The target is an Rrf2 family transcriptional regulator, a nitric oxide-sensitive repressor from Pseudomonadota.

Target sequence: MQLTSYTDYSLRALLYIGKNPDRLVTVSEITDHYGVSRNHMVKVVHNLGAHGFIQTVRGKSGGMRLAKKPEEIMIADVVILTEPHMNIQECFSRDTNTCPLIDNCSLMGVLYKARRAFMQVLEEQSLADIL

Starting antibody Fv, numbered sequentially along each chain: VH: EVQLVESGGGLVQPGGSLRLSCAASGFTSKIYVDHWVRQAPGKGLEWVAYIITYFRDISYADSVKGRFTISADTSKNTAYLQMNSLRAEDTAVYYCARTDLTDLNSIRTLEQYYFDYWGQGTLVTVSS VL: DIQMTQSPSSLSASVGDRVTITCRASQSIIFRLAWYQQKPGKAPKLLIYSFDKLQSGVPSRFSGSRSGTDFTLTISSLQPEDFATYYCQQGRPNSPTFGQGTKVEIK

Predicted complex (target, then binder):
């Protein structure tokens, strides 16, 4: 199982902005720091802003800051926004009628519980915990 | 039309046993969570147990662990709650409820249990 | 277990009033909050799931919001049929729990 680059970029953006609480941060700062695509980061920042994680300020002296306290930004909230389908196994990417494991309740049950445990760890962590 | 119907409630002495049944009809999903939720007279709601037969996943509230056993018979579309070593504090209306897990691809469906279907309840009274 | 604390335990209100009920989780539950309405002698009825999603058939005067671990149910203009007890419920798999309830009474 691998988180997408979209999730990775979203967490990196929040981490960078959160480490600079006393000033506005630009997209260019973040892309220069991590060596990542500006076009991708613009989309990431737009989505984070639309969902209330960051505030953007337009203009020459504009930039970004957190819209919430770091302790109010749960890692799981970000992952759910950027990973609407957390598929551990192929069947979790399909409806129940096309799953090749539909007749194997034991394996499906183990994988279901494993995914649940993964999410429980993430929901116990905030941005403040990793700053 | 979907329906949940509880049965098996009644009066029992402390230390006694009862078995509750929850008959389901009209549901079409292959994967679902059967729950038991109780409400003591004049009190709030308390979740008791769930079973997901398809995933072989069972959980109990701490207040009933070791005394209550949840089970299901999928051929009869019926869930059961076997209540042993009953205590006065187990006196309550017992509701069955169901969560449908129809889309395994949705993280919100698999990561949250809410009770969109409820039965009418069956009263269990534990008293000398 | 995650404790859900509702406030107030009861309130009196008139038809047309804006009513707010709060629910605080003892730890993060992310989006996993539901609100139920219960009338005497009846099973609870689901109003809101995923903290702000309105169940089908529920009037739009009901709404939900979240700030961290604090959740709010709002009734924008109370109607005669809204006098009932309201429960919040956190929906984490394996350990769902309810708040203690809020009784909304006619003033």
């Amino acid at each position: 199982m691998q988180l997408t680059s979209y999730t990775d970029y979203s967490l990196r953006a929040l981490l960078y902005i959160g480490k600079n609480p006393d000033r506005l941060v630009t997209v260019s700062e973040i892309t220069d720091h991590y060596g990542v695509s500006r076009n991708h980061m613009v989309k990431v920042v737009h989505n984070l802003g639309a969902h209330g994680f960051i505030q953007t300020v337009r203009g020459k002296s504009g930039g970004m800051r957190l819209a919430k306290k770091p302790e109010e930004i749960m890692i799981a909230d970000v992952v759910i926004l950027t990973e609407p389908h957390m598929n551990i196994q192929e069947c979790f990417s399909r409806d129940t009628n096309t799953c090749p494991l539909i007749d194997n309740c034991s394996l499906m049950g183990v994988l279901y519980k494993a995914r649940r445990a993964f999410m429980q760890v993430l929901e116990e962590q905030s941005l403040a915990d990793i700053l | 039309e979907v329906q949940l119907v509880e049965s098996g409630g009644g009066l029992v002495q402390p230390g006694g046993s009862l078995r509750l049944s929850c008959a389901a009809s009209g549901f079409t999903s292959k994967i679902y969570v059967d729950h038991w939720v109780r409400q003591a007279p004049g009190k709030g709601l308390e979740w008791v147990a769930y079973i997901i037969t398809y995933f072989r996943d069972i959980s109990y509230a701490d207040s009933v662990k070791g005394r209550f056993t949840i089970s299901a018979d999928t051929s009869k579309n019926t869930a059961y709650l076997q209540m042993n070593s009953l205590r006065a504090e187990d006196t309550a209306v017992y509701y069955c409820a169901r969560t449908d897990l129809t889309d395994l691809n949705s993280i919100r469906t698999l990561e949250q249990y809410y009770f969109d279907y409820w039965g009418q309840g069956t009263l269990v009274t534990v008293s000398s | 277990d995650i404790q859900m604390t509702q406030s107030p335990s009861s309130l009196s209100a008139s038809v047309g009033d804006r009513v707010t009920i709060t629910c605080r989780a003892s730890q993060s539950i992310i989006f996993r909050l539901a609100w139920y309405q219960q009338k005497p002698g009846k099973a609870p009825k689901l109003l809101i799931y995923s903290f702000d999603k309105l169940q089908s058939g529920v009037p739009s005067r009901f709404s939900g919001s979240r700030s961290g671990t604090d959740f709010t149910l709002t009734i924008s203009s109370l109607q005669p049929e809204d006098f009932a007890t309201y429960y919040c419920q956190q929906g984490r798999p394996n350990s769902p729990t309810f708040g203690q309830g809020t009784k909304v009474e006619i003033k």

Every structure and binding effect described here is computed, with none measured.

Problem: Round 1 takes the starting design as its template, the running best. What does VH Y54H/F55M do in CDR-H2?

Solution: It is predicted to weaken binding. VH Tyr54 hydrogen-bonds to the backbone of target Ile102 and rests on Cys105 and Met108, while VH Phe55 covers target Met108, Gly109 and Tyr112. The variant cannot be placed reliably. Smaller side chains may cover this nonpolar patch less well, but neither mutation can be singled out.

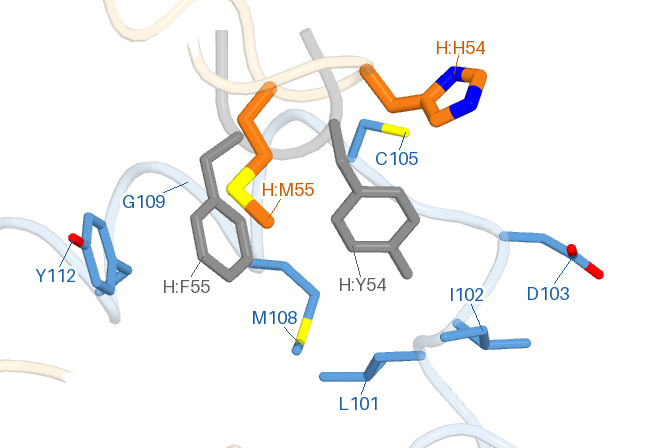
VH Y54H/F55M overlaid on the earlier pose near target Ile102, Met108 and Tyr112, with old side chains gray, new ones orange and target residues blue. These views use one predicted model apiece and draw its polar contacts as dashes; some don't hold up in repeat predictions, and the text doesn't count them.

Problem: In round 2, what happens with VL P93S in CDR-L3?

Solution: Predicted affinity is much lower. VL Pro93 lies against target Arg116, and with serine no dependable pose emerges. Proline restricts the backbone, so it may also hold the loop in shape.

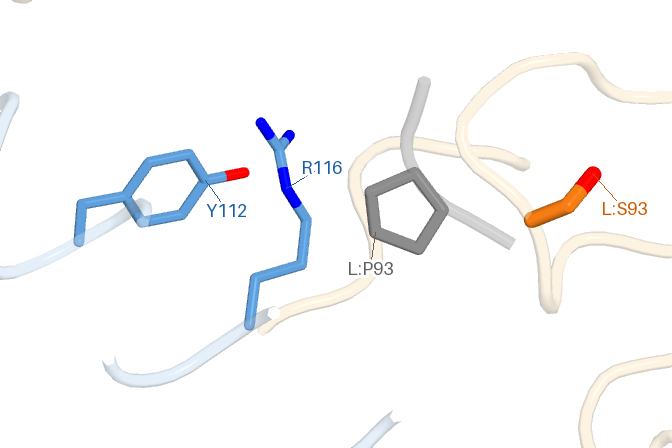
VL P93S overlaid on the earlier pose beside target Tyr112 and Arg116.

Problem: Round 3 pairs VH L104F in CDR-H3 with VL S28R in CDR-L1. How do they fare?

Solution: They come out behind in the prediction. VH Leu104 touches target Phe92, and VL Ser28 touches target Met74. Both replacements are bulkier and either could crowd its site, but the variant's pose is too uncertain to tell.

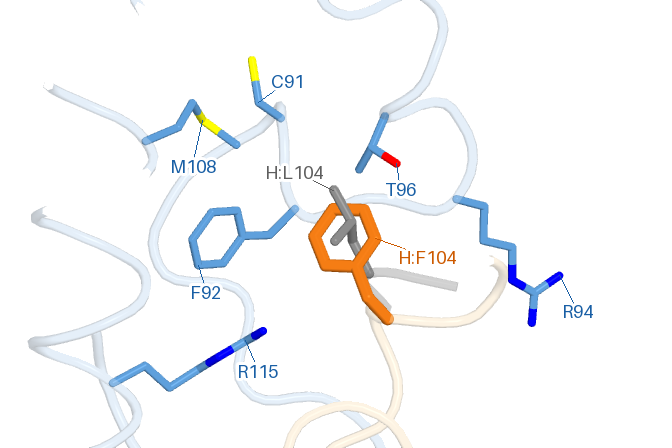
VH L104F near target Phe92, Arg94 and Thr96.

Problem: What is the effect of round 4's VL R92S in CDR-L3?

Solution: Predicted affinity is about the same. The salt bridge from VL Arg92 to target Glu123 disappears, serine finds no lasting partner, and VL Ile30 loses target Ala76. VL Arg32 also pairs with Glu123 in the template, which may make Arg92 dispensable. The template stays.

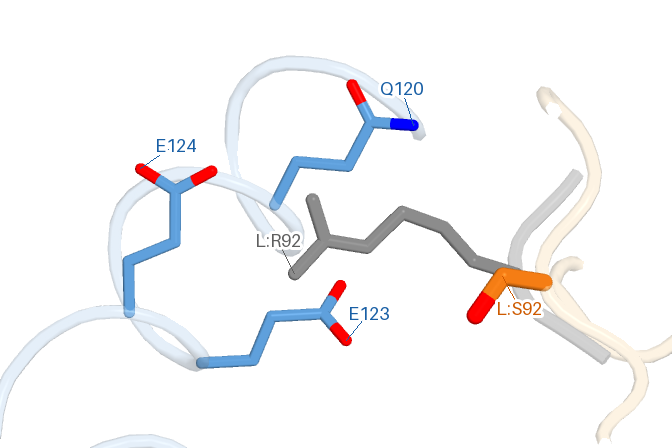
VL R92S near target Gln120, Glu123 and Glu124.

Problem: How does VH L110Y in CDR-H3 perform in round 5?

Solution: It comes out level in the prediction and is not kept. VH Leu110 sits against target Tyr112 and Arg115, whereas tyrosine meets target Met86. Elsewhere, VH Lys30, Leu104 and Asn105 gain target Ile102, Tyr112 and Asn87 respectively, while VH Ile107 and Glu111 lose target Met119. The gains and losses appear to cancel.

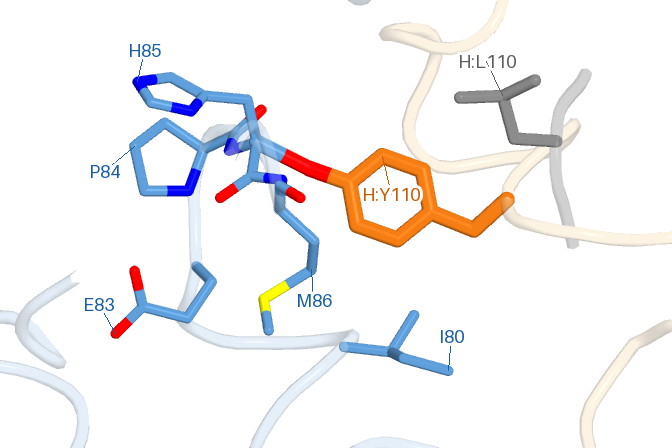
VH L110Y near target Pro84, His85 and Met86, with the old binder overlaid on the new pose.

Problem: Round 6 combines VH N105F in CDR-H3 with VL R32N in CDR-L1. What follows?

Solution: The variant is predicted to bind more weakly. In the template, VH Asn105 makes a backbone hydrogen bond with target His85 and touches Ser93, while VL Arg32 pairs with target Glu123. Neutral asparagine cannot make that salt bridge. This is a plausible cost, though the paired mutations and an unreliable pose leave the cause open.

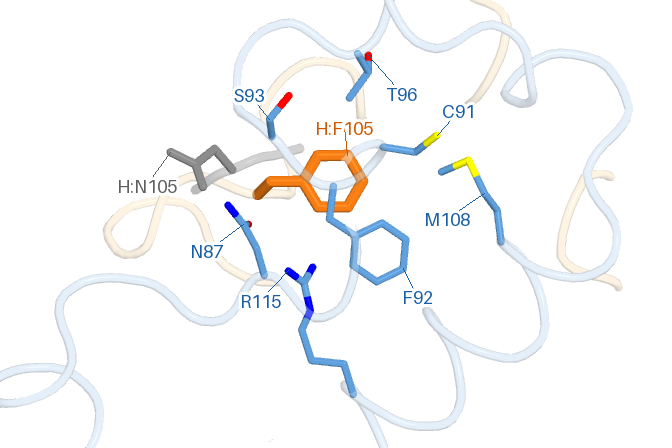
VH N105F near target Asn87, Phe92 and Ser93.

Problem: What does VH Y54I/N105Y do in round 7?

Solution: Predicted affinity hardly moves, so the template stands. VH Ile54 keeps target Cys105 but gives up tyrosine's contacts with Ile102 and Met108. VH Tyr105 trades the hydrogen bond to target His85 for packing across His85, Phe92, Ser93 and Arg94. An aromatic ring can fit here, which points some suspicion at VL R32N in round 6.

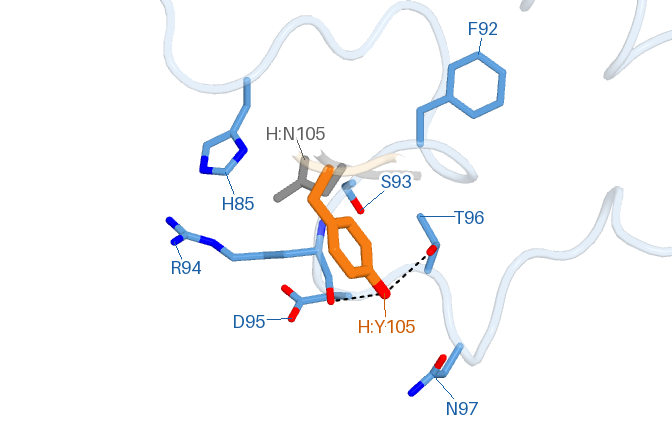
VH N105Y beside target His85, Phe92, Ser93 and Arg94.

Problem: Round 8 joins VH Y54I with VL N94E in CDR-L3. What is the result?

Solution: The pair is predicted to strengthen binding and becomes the template. VL Asn94 only grazes target Arg116 and Gln120, but glutamate lies against Arg116 and forms a salt bridge with it. VH Ile54 again keeps only target Cys105. VH Lys30 gains target Asn97 and Ile102, while VH Glu111 loses target Met119. The new charge pair is an attractive explanation, although neither mutation is tested alone.

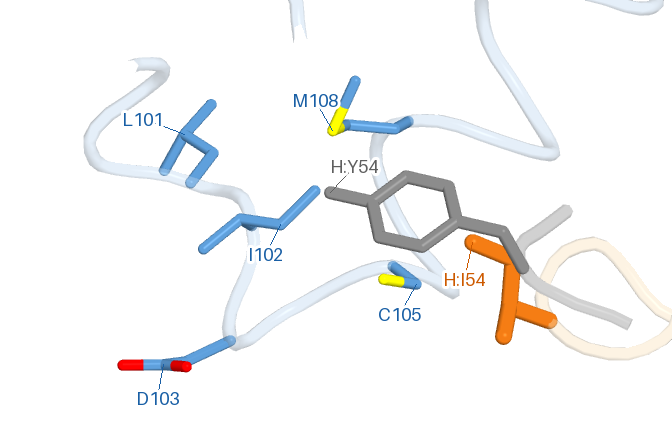
VH Y54I near target Ile102, Cys105 and Met108.

Problem: In round 9, how does VH F55I in CDR-H2 compare?

Solution: It falls far behind in the prediction. Isoleucine still touches target Gly109 and Tyr112, but loses Met108, and a backbone hydrogen bond to target Lys113 gives way to packing. The whole binder shifts, with VH Lys30 leaving target Asn97 for Met108, and VH Ile31 leaving target Thr96 for Tyr112. A flat ring probably suits the surface over Gly109 better than a branched chain does.

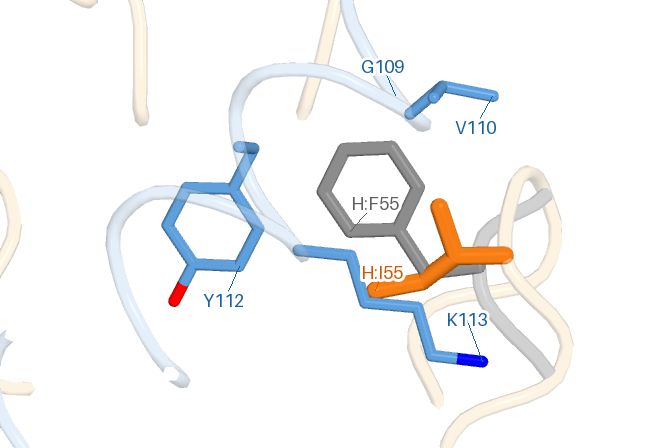
VH F55I near target Gly109, Tyr112 and Lys113, with the old binder overlaid on the new pose.

Problem: What does VH N105G do to CDR-H3 in round 10?

Solution: Predicted binding is essentially unchanged, and the template keeps asparagine. Glycine loses the hydrogen bond to target Asn87 and the contact with Ser93, but retains a backbone-to-backbone bond with Phe92 and adds another with Met86. VH Ile31 and Arg56 also lose target Met108 and Lys113 respectively. Position 105 seems able to work through its backbone.

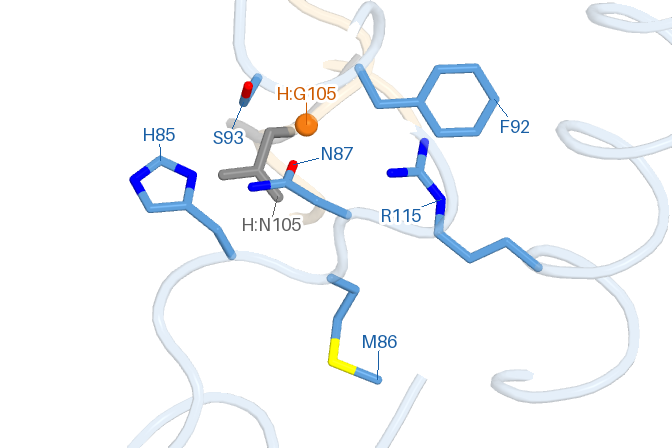
VH N105G near target Met86, Asn87, Phe92 and Ser93.

Problem: Round 11 brings together VH Y50D in CDR-H2 and VL R32T. How does the design respond?

Solution: It is predicted to bind far more weakly. By now VH Tyr50 only brushes target Arg116, while VL Arg32 still pairs with target Glu123. The variant has no trustworthy pose. Losing that salt bridge is a suspect, as in round 6, but the new charge at VH position 50 could also be responsible.

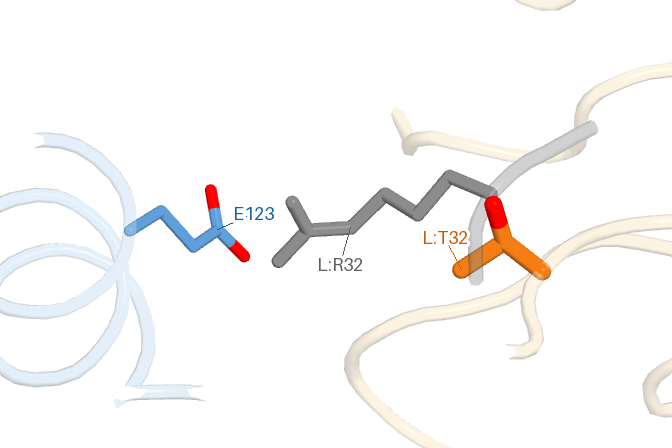
VL R32T beside target Glu123.

Problem: What comes of VH Y50T/D57N, both in CDR-H2, in round 12?

Solution: Predicted affinity is higher, and this becomes the template. VH Thr50 makes no persistent target contact. VH Asn57 leans on target Tyr112, giving up aspartate's contact with Lys113 and salt bridge to Arg116. VH Ile54, Arg56 and Ser106 gain contacts with target Ile102, Ser106 and Arg115 respectively, while those with target Asn97, Met108 and Lys113 thin out. The loop may settle better, but these trades do not clearly explain the gain or assign it to either mutation.

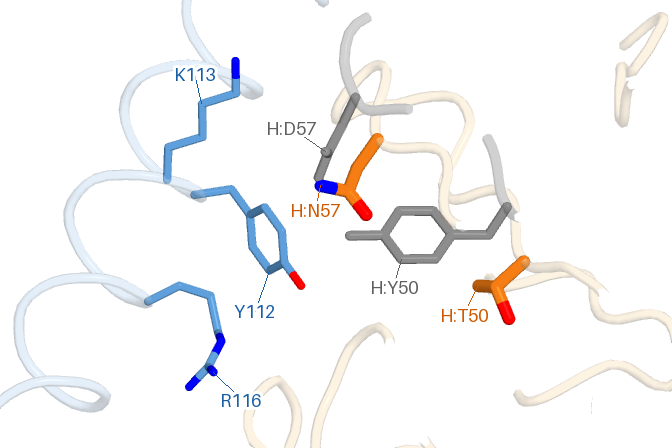
VH Y50T/D57N near target Tyr112, Lys113 and Arg116.

Problem: How does VL P93Y in CDR-L3 do in round 13?

Solution: It is predicted to weaken binding greatly. The template's proline still rests on target Arg116, and the tyrosine variant finds no convincing pose. With both a small and a large replacement faring poorly, proline's backbone constraint looks more important than size.

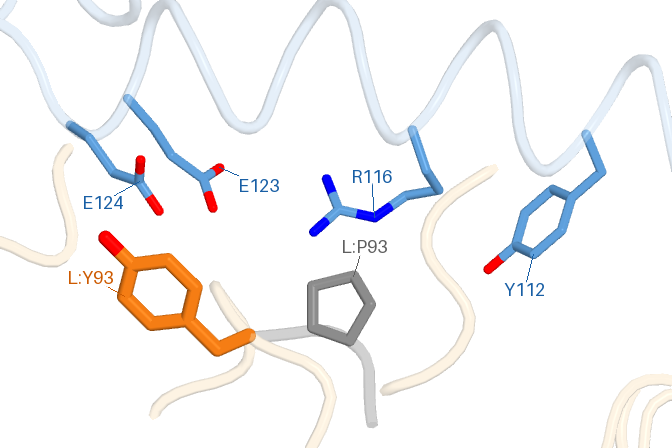
VL P93Y overlaid on the earlier pose near target Tyr112, Arg116 and Glu123.

Problem: Round 14 introduces VH I31E/L104M, in CDR-H1 and CDR-H3. What changes?

Solution: The prediction is a tie, so neither is kept. VH position 31 swaps packing on target Ile102 for a salt bridge to target Arg94. VH Met104 keeps target Phe92 and reaches Arg94, but loses a backbone hydrogen bond with Arg115. VH Ile54 also loses target Ile102, and VH Asn105 its bond to target Phe92, perhaps offsetting the new charge pair.

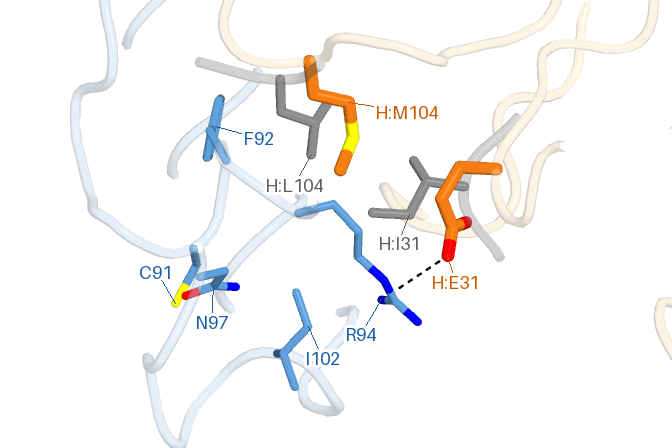
VH I31E/L104M near target Phe92, Arg94 and Ile102.

Problem: What does VL F51Y in CDR-L2 do in round 15?

Solution: Predicted affinity holds steady, as does the template. Neither ring stays in contact with the target, so the added hydroxyl has no evident partner there.

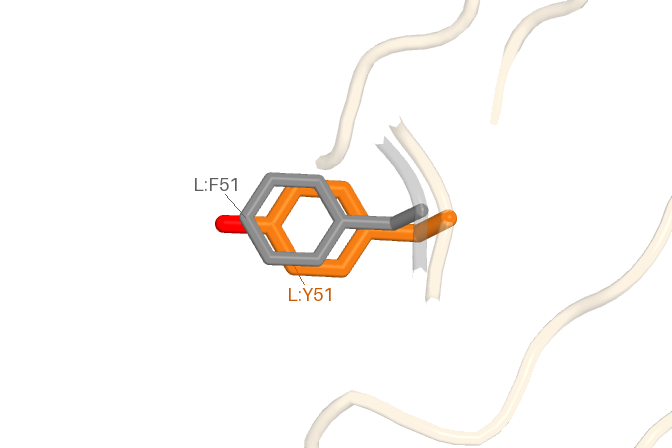
VL F51Y, with no target residue close enough to draw.

Problem: In round 16, what is the effect of VH Y113R in CDR-H3?

Solution: The variant is predicted to bind more tightly and is kept. VH Tyr113 hydrogen-bonds to target Tyr112 in the starting design but has no stable contact in this template. Arginine restores that bond, plausibly through its longer reach. Salt bridges also form from VH Glu111 to target Arg115 and from VL Glu94 to target Arg116. These appear to outweigh the loss of VH Arg56's packing on target Ser106 and of backbone bonds from VH Leu104 and Ser106 to target Arg115.

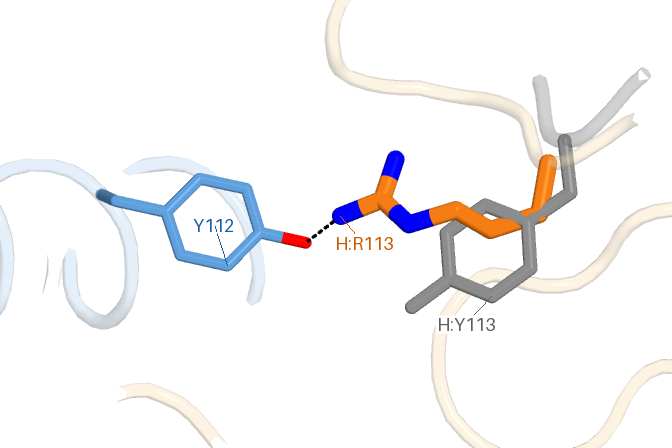
VH Y113R beside target Tyr112.

The best design overall carries VH Y50T/Y54I/D57N/Y113R and VL N94E. Its predicted affinity is far higher than the starting design's, with moderate confidence in the modelled interface.

Final sequence: VH: EVQLVESGGGLVQPGGSLRLSCAASGFTSKIYVDHWVRQAPGKGLEWVATIITIFRNISYADSVKGRFTISADTSKNTAYLQMNSLRAEDTAVYYCARTDLTDLNSIRTLEQRYFDYWGQGTLVTVSS VL: DIQMTQSPSSLSASVGDRVTITCRASQSIIFRLAWYQQKPGKAPKLLIYSFDKLQSGVPSRFSGSRSGTDFTLTISSLQPEDFATYYCQQGRPESPTFGQGTKVEIK

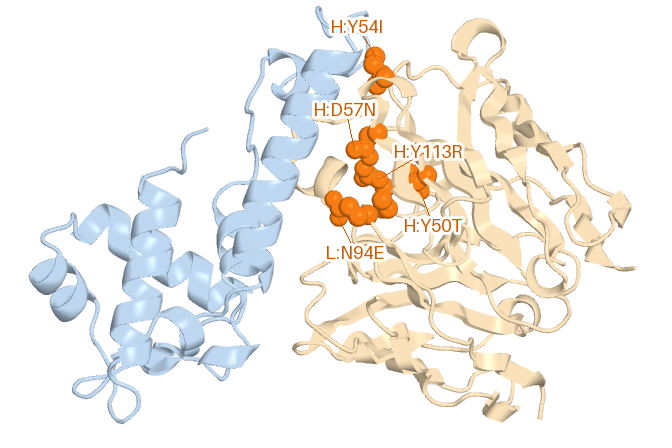
The final complex, with the target pale blue, the binder pale orange and side chains that differ from the start as orange spheres.

For this target, the predictions favor an aromatic ring at VH 55 over target Met108, Gly109 and Tyr112. VH Ile52 and Leu110 add nonpolar cover on Tyr112, and VH Arg113 hydrogen-bonds to it. VH Ile107 lies on target Ile80, Pro84 and Met86, and a flexible nonpolar side chain at VH 104 suits target Phe92. VH 105 is permissive, accepting glycine alone or tyrosine alongside VH Y54I.

They also favor matched charges: VH Glu111 and VL Glu94 against target Arg115 and Arg116, and VL Arg32 and Arg66 against target Glu123 and Asp77 respectively. Some salt bridges are expendable, however, as VL R92S shows and VH Y50T/D57N suggests.

The clearest things to avoid are replacing VL Pro93 and trading the ring of VH Phe55 for a branched chain. Removing VL Arg32 also looks unfavorable in the predictions, though that evidence comes only from paired mutations.